Replacements in a nanobody designed against a TumE family protein

The target is a toxin-antitoxin system TumE family protein from Thiothrix lacustris.

Target sequence: MAYNTMMKAKKLLDSKHAFDDGAIQQLVIWDLPKPVFGSQHHYKYSLYYGKNGERIVGYDNERGKGDHKHIHGQEYPYTFSGLDVLVRDFLDDVKRVKHER

Starting nanobody, numbered sequentially along the chain: QVQLVESGGGVVQTGDSLMLSCTVSGHTSSVKAMGWFRQTPRKQREFVAAILLLSGFTIYGNSVKGRFTVSRDNAKNMVYLRMNSLKPEDTAVYFCAVALNSGGFRTEPSTFAYWGQGTQVTVSS

In silico complex, binder last:
Amino acid sequence: MAYNTMMKAKKLLDSKHAFDDGAIQQLVIWDLPKPVFGSQHHYKYSLYYGKNGERIVGYDNERGKGDHKHIHGQEYPYTFSGLDVLVRDFLDDVKRVKHER
Amino acid sequence: QVQLVESGGGVVQTGDSLMLSCTVSGHTSSVKAMGWFRQTPRKQREFVAAILLLSGFTIYGNSVKGRFTVSRDNAKNMVYLRMNSLKPEDTAVYFCAVALNSGGFRTEPSTFAYWGQGTQVTVSS
């Protein structure tokens, strides 16, 4: 992360929700002045759903890996098509894993 | 090809609440996000809030987070801004805006395609 990028970033979302069953859902999204290394867009994000210290669903583009997601510990590439689609896809995956239990 | 009309502006006291409305008409099927900006005479247009229409995801400017709520009524093609706990520094012209960009959303004015004419909100001490 470039020093100048950190000085001008805008945090779009930083929300955390704790569910009655002990699950945690956290969405952090930044709008950066420069593209994130490994991505073709200006957002840096970390969307998390987990329980008992285990990440069950994750979407992120950190550490130069580009856009990717995690489902039950397995990593997959993810095609970024905008914030609206990103958030929808994450929430759909969370719904799906909740109904598995 | 998209027209926006704001309403609900006015003069209120510090601590009051106010709700702004924006009617969106014309070629509305292309609208991907609806938002609010505000401007004072000597400052750049400031992002206030937006709602992304597919996910329902809402985004707020730091100065209004926790006090303002954006919402929508898709059946009526309306977007609302409920402003609670108003302060004198919220005094501004408030503009409704829509984004058509399917590739990405940003909170910068240049990414919004159509704008309303604005409605004045004045918060007295």

Nothing here is measured: all structures and effects on binding are a model's predictions.

1. The binder's Arg106, in CDR3, forms a salt bridge with target Asp31, hydrogen-bonds to the Leu32 backbone and rests against His42. What does R106I do? Prediction: The variant ranks far lower, so the starting sequence remains the working design. No reliable placement on the target emerges. Isoleucine offers neither a charge nor a side-chain hydrogen bond donor, which probably explains the loss.

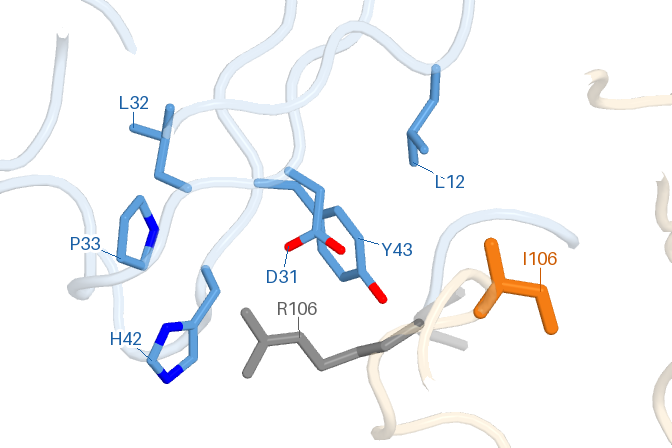
R106I laid onto the earlier pose, with the old side chain gray, the new one orange, and target residues including Asp31, Leu32 and His42 blue. Here and below, any dashes link polar atoms that lie close in one sampled model; the text counts only contacts that most of the models share.

2. How does R106K, another positive side chain, compare with the arginine beside target Asp31, Leu32 and His42? Prediction: Lysine ranks lower, and Arg106 stays. The binding arrangement is again uncertain. Charge alone seems insufficient; arginine's broad guanidinium group may reach the acid and the backbone together in a way that lysine's amine cannot.

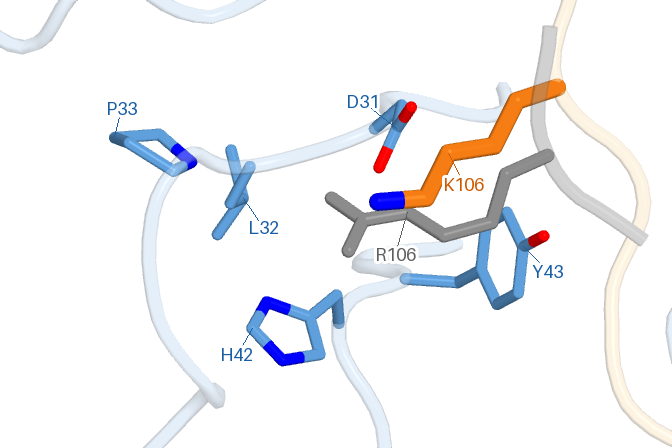
R106K near target Asp31, Leu32 and His42.

3. In CDR2, the binder's Leu52 lies against target Leu83 and Asp84. What follows from L52S? Prediction: The replacement is computed to be unfavorable and is dropped. The complex cannot be modelled with confidence. Small, polar serine would probably leave the nonpolar side chain of Leu83 less well covered.

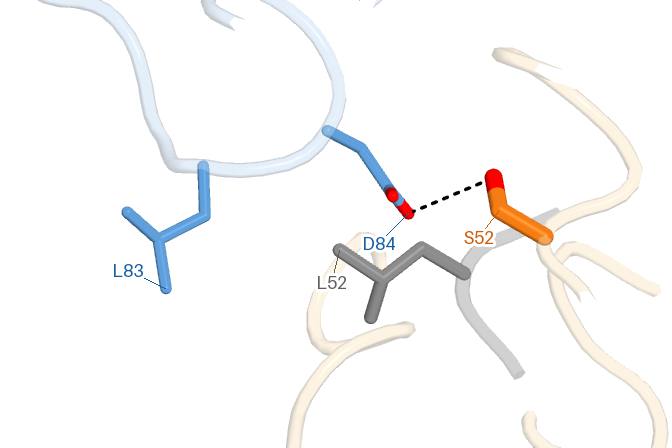
L52S beside target Leu83 and Asp84.

4. The binder's Ser55 hydrogen-bonds to target Asp84 through both backbone and side chain, and nestles against Val87 and Arg88. How does S55N fare? Prediction: It ranks far worse, and serine is retained. There is no dependable structure to inspect, but asparagine's longer polar side chain may fit poorly so close to the target helix.

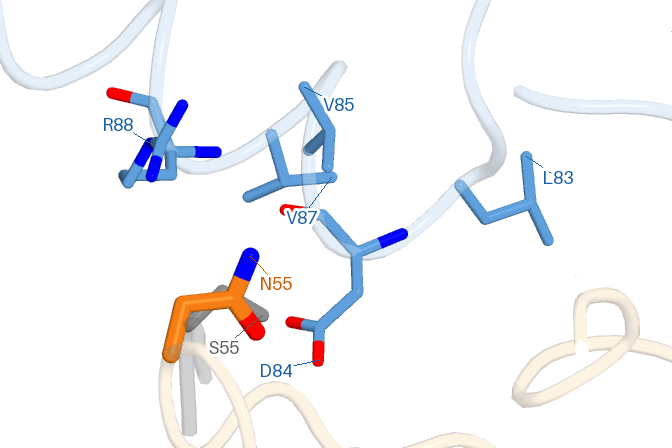
S55N laid onto the earlier pose, near target Asp84, Val87 and Arg88.

5. The binder's Gly104 only grazes target Tyr43. What does adding a methyl group through G104A do? Prediction: The ranking is about the same, and the working design keeps glycine. Alanine also just brushes Tyr43, suggesting that there is room for a methyl group but little for it to engage.

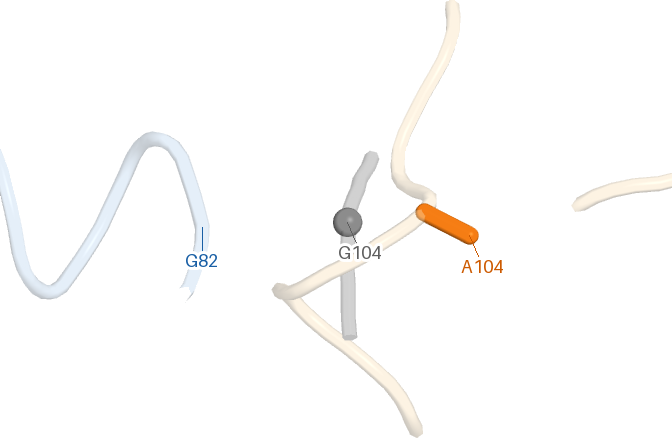
G104A with target Gly82.

6. The binder's Ser55 bonds to target Asp84 and touches Val87 and Arg88, while its Gly103 scarcely reaches target Gly82. What happens with S55V and G103Y together? Prediction: The pair ranks about level with the working design and is not adopted. Val55 still meets Val87 and Arg88, but the hydrogen bonds from binder positions 54 and 55 to Asp84 disappear. Tyr103 lies along target Phe80, Ser81 and Gly82, and binder Ser102 gains a hydrogen bond to Asp84. Gains may offset losses, though neither replacement is tested alone.

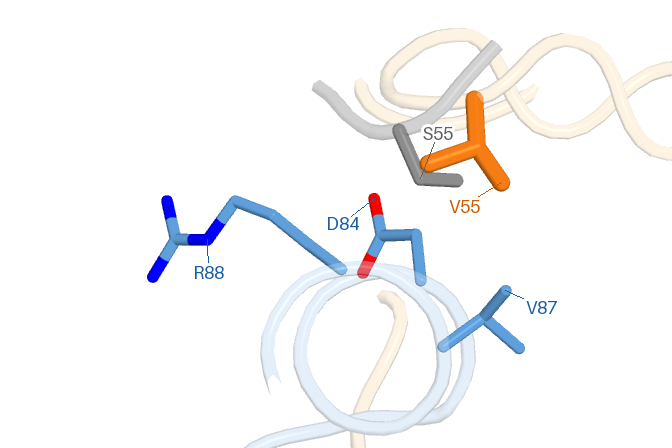
S55V beside target Asp84, Val87 and Arg88.

7. The binder's Leu52 contacts target Leu83 and Asp84, and its Thr107 lightly brushes target Lys10, Leu12 and Asp31. Where do L52H and T107R together place the design? Prediction: It ranks far lower, and both are discarded. No trustworthy pose is found. Histidine may be too polar for Leu83, or arginine may be repelled by Lys10; the effects cannot be separated.

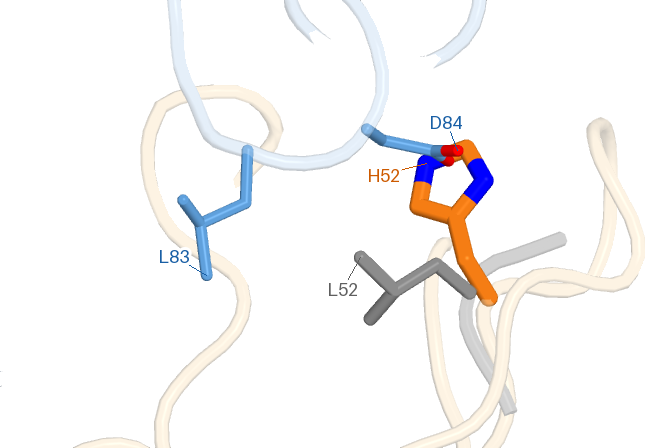
L52H laid onto the earlier pose, with target Leu83 and Asp84.

8. The binder's Gly103 and Gly104 make only glancing contact with target Gly82 and Tyr43, respectively. What is the effect of G103E with G104D? Prediction: The pair ranks higher and enters the working design. Glu103 settles against Gly82, and Asp104 hydrogen-bonds to target His42. The acidic side chains plausibly reach target loops that the glycines hardly engage, but neither can be credited separately.

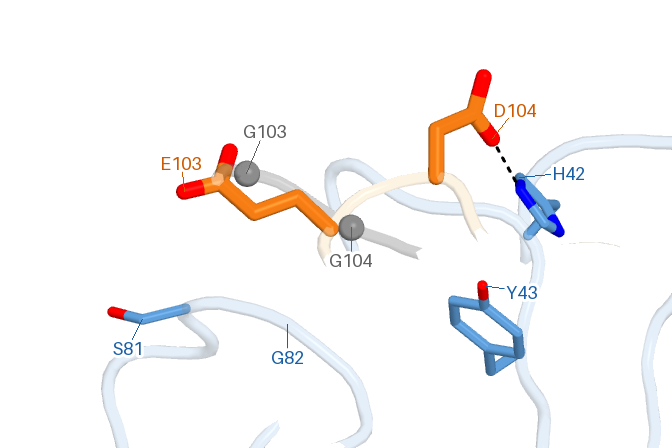
G103E and G104D with target His42, Tyr43, Ser81 and Gly82.

9. The binder's Ile59 rests on target Leu12. How does I59N compare? Prediction: It ranks worse, so isoleucine stays. Asn59 has no lasting target contact, and the nanobody shifts. Binder Phe105 now meets target Leu12 and Leu13, and binder Ser102 meets target Asp84, but the binder's Leu52, Leu53 and Asp104 lose contacts. A polar amide is probably a poor partner for Leu12.

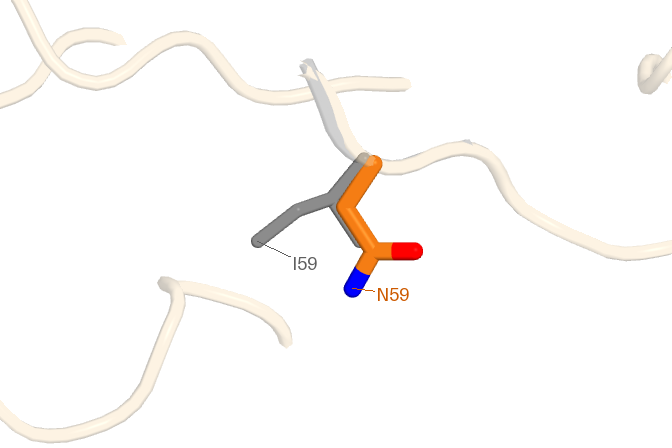
I59N with the old binder laid onto the new pose and no target residue close enough to draw.

10. The binder's Phe57 sits against target Leu13 and Val87. What comes of F57L? Prediction: This replacement is computed to be favorable and is carried forward. Leu57 keeps those partners and also reaches target Leu83. A branched aliphatic side chain may follow this hydrophobic surface more closely than a flat ring does.

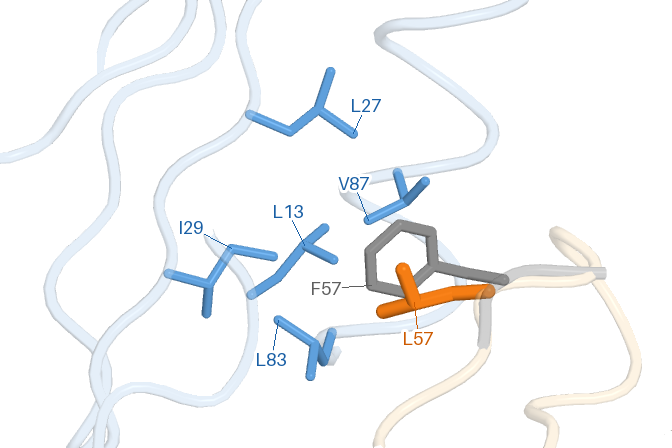
F57L among target Leu13, Leu27, Ile29, Leu83 and Val87.

11. The binder's Ser55 hydrogen-bonds to target Asp84 beside Val87 and Arg88, while its Thr107 skims target Lys10 and Leu12. What do S55T and T107G do together? Prediction: The variant ranks far worse, and neither is kept. Its position on the target is unresolved. Threonine's methyl group could misalign the hydroxyl at position 55, or glycine could loosen CDR3, but the cause is not isolated.

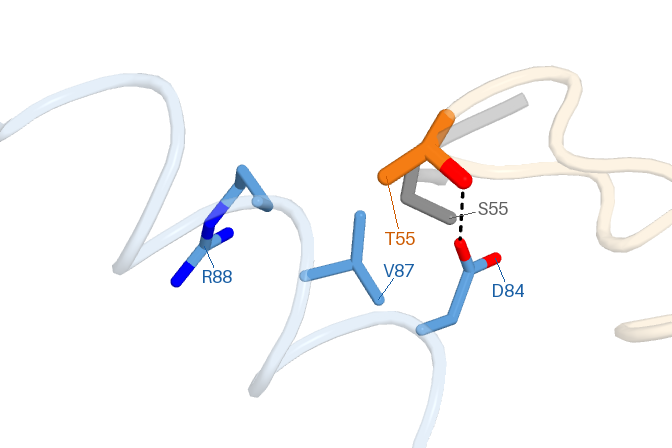
S55T near target Asp84, Val87 and Arg88.

12. The binder's Leu54 lies across target Asp84, Val85 and Arg88, with a hydrogen bond from its backbone to Asp84. How does L54H rank? Prediction: Far lower, so leucine remains. His54 preserves the interactions with Asp84 but loses Val85 and Arg88, while binder Arg106 gains packing against target Asp31. Leucine's nonpolar coverage of the helix appears to matter even when the backbone bond survives.

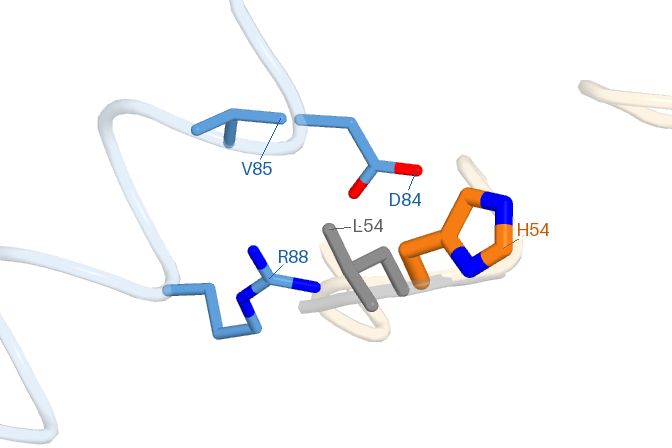
L54H beside target Asp84, Val85 and Arg88.

13. The backbone of binder Leu53 hydrogen-bonds to target Asp84, and binder Asp104 bonds to target His42. What results from L53F plus D104A? Prediction: The combination is computed to be unfavorable and is set aside. Both bonds vanish and the pose moves. Binder Phe105 trades its backbone bond to target Tyr43 for contact with Leu12, Leu13 and Ile29, while binder Ser55 and Ile59 lose packing. Either replacement could drive the rearrangement.

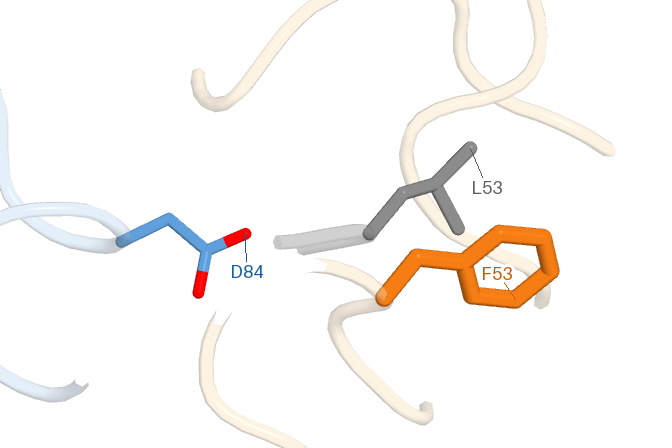
L53F with target Asp84.

14. The binder's Leu57 touches target Leu13, Leu83 and Val87. What does L57D bring? Prediction: The design ranks far worse, and Leu57 is retained. No convincing complex is obtained. Phenylalanine and leucine are both accommodated here, so the likely problem is the cost of removing water from a charged carboxylate among nonpolar side chains.

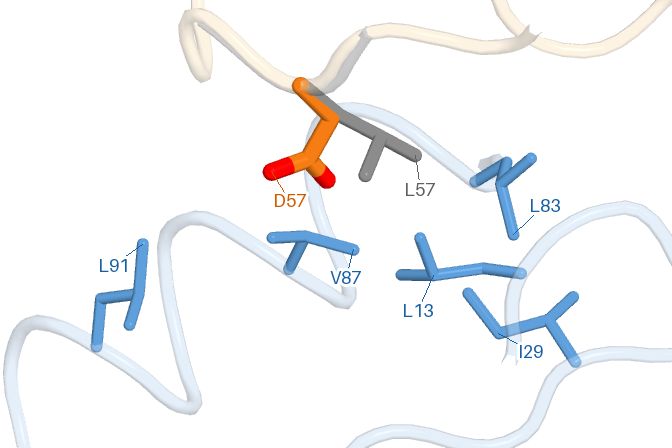
L57D laid onto the earlier pose, among target Leu13, Ile29, Leu83, Val87 and Leu91.

15. The binder's Phe112, in CDR3, has no persistent contact with the target. What is the outcome of F112Y? Prediction: It is computed to be strongly unfavorable and is rejected. Tyr112 does not engage the target either, yet binder Leu53, Ile59 and Asp104 lose their respective interactions with target Asp84, Leu12 and His42. Direct contacts do not explain this; the added hydroxyl might alter how CDR3 folds.

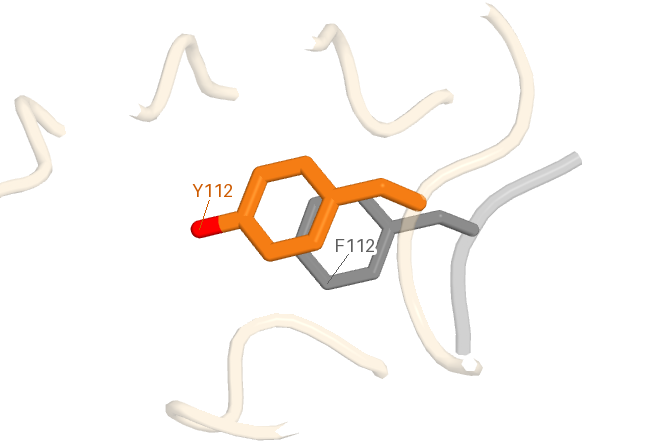
F112Y, with no target residue near enough to draw.

16. The binder's Thr107 makes only faint contact with target Lys10 and Leu12. How does T107M fare? Prediction: It ranks better and joins the working design. Met107 packs against both residues, probably because its long, flexible side chain can reach the leucine and the hydrocarbon part of the lysine. Elsewhere, binder Ser102 touches and hydrogen-bonds to target Asp84, and the backbones of binder Glu103 and target Leu83 form a hydrogen bond. Binder Leu53 loses its bond to Asp84.

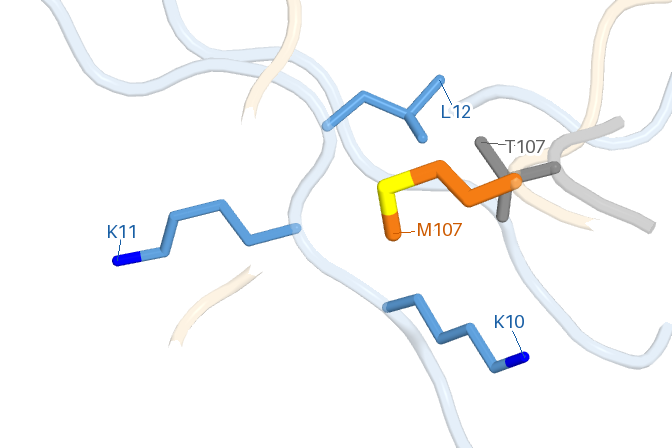
T107M beside target Lys10, Lys11 and Leu12.

The best design overall carries F57L, G103E, G104D and T107M. It ranks far higher than the start, and its interface is predicted with confidence.

Final sequence: QVQLVESGGGVVQTGDSLMLSCTVSGHTSSVKAMGWFRQTPRKQREFVAAILLLSGLTIYGNSVKGRFTVSRDNAKNMVYLRMNSLKPEDTAVYFCAVALNSEDFRMEPSTFAYWGQGTQVTVSS

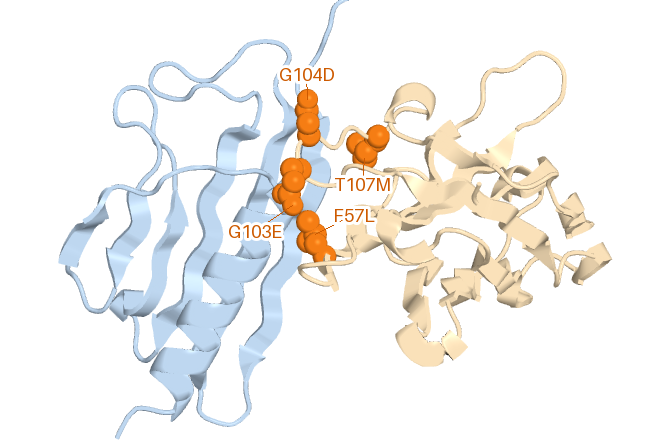
The whole final complex, with the target pale blue, the binder pale orange and side chains that differ from the start as orange spheres.

In the binder's CDR2, the predictions favor aliphatic side chains: Leu52 and Leu54 along the target helix from Leu83 to Arg88, Leu57 against target Leu13 and Val87, and Ile59 on target Leu12. Target Asp84 takes hydrogen bonds from the binder's backbone at positions 54 and 55 and from its small polar residues Ser55 and Ser102.

In CDR3, they favor Arg106 opposite target Asp31 and a long nonpolar Met107 over target Lys10 and Leu12. The binder's Glu103 and Asp104 are favored as a pair, meeting the start of the target helix and His42, although Glu103 lies near the like charge of target Asp84. Binder Glu108 forms a salt bridge with target Lys10, and the backbone of binder Phe105 bonds to target Tyr43, but neither position is varied.

The predictions argue against polar or charged replacements at the binder's hydrophobic CDR2 contacts, asparagine at position 55, and isoleucine or even lysine at 106. They also favor keeping Phe112, although it makes no steady contact with the target.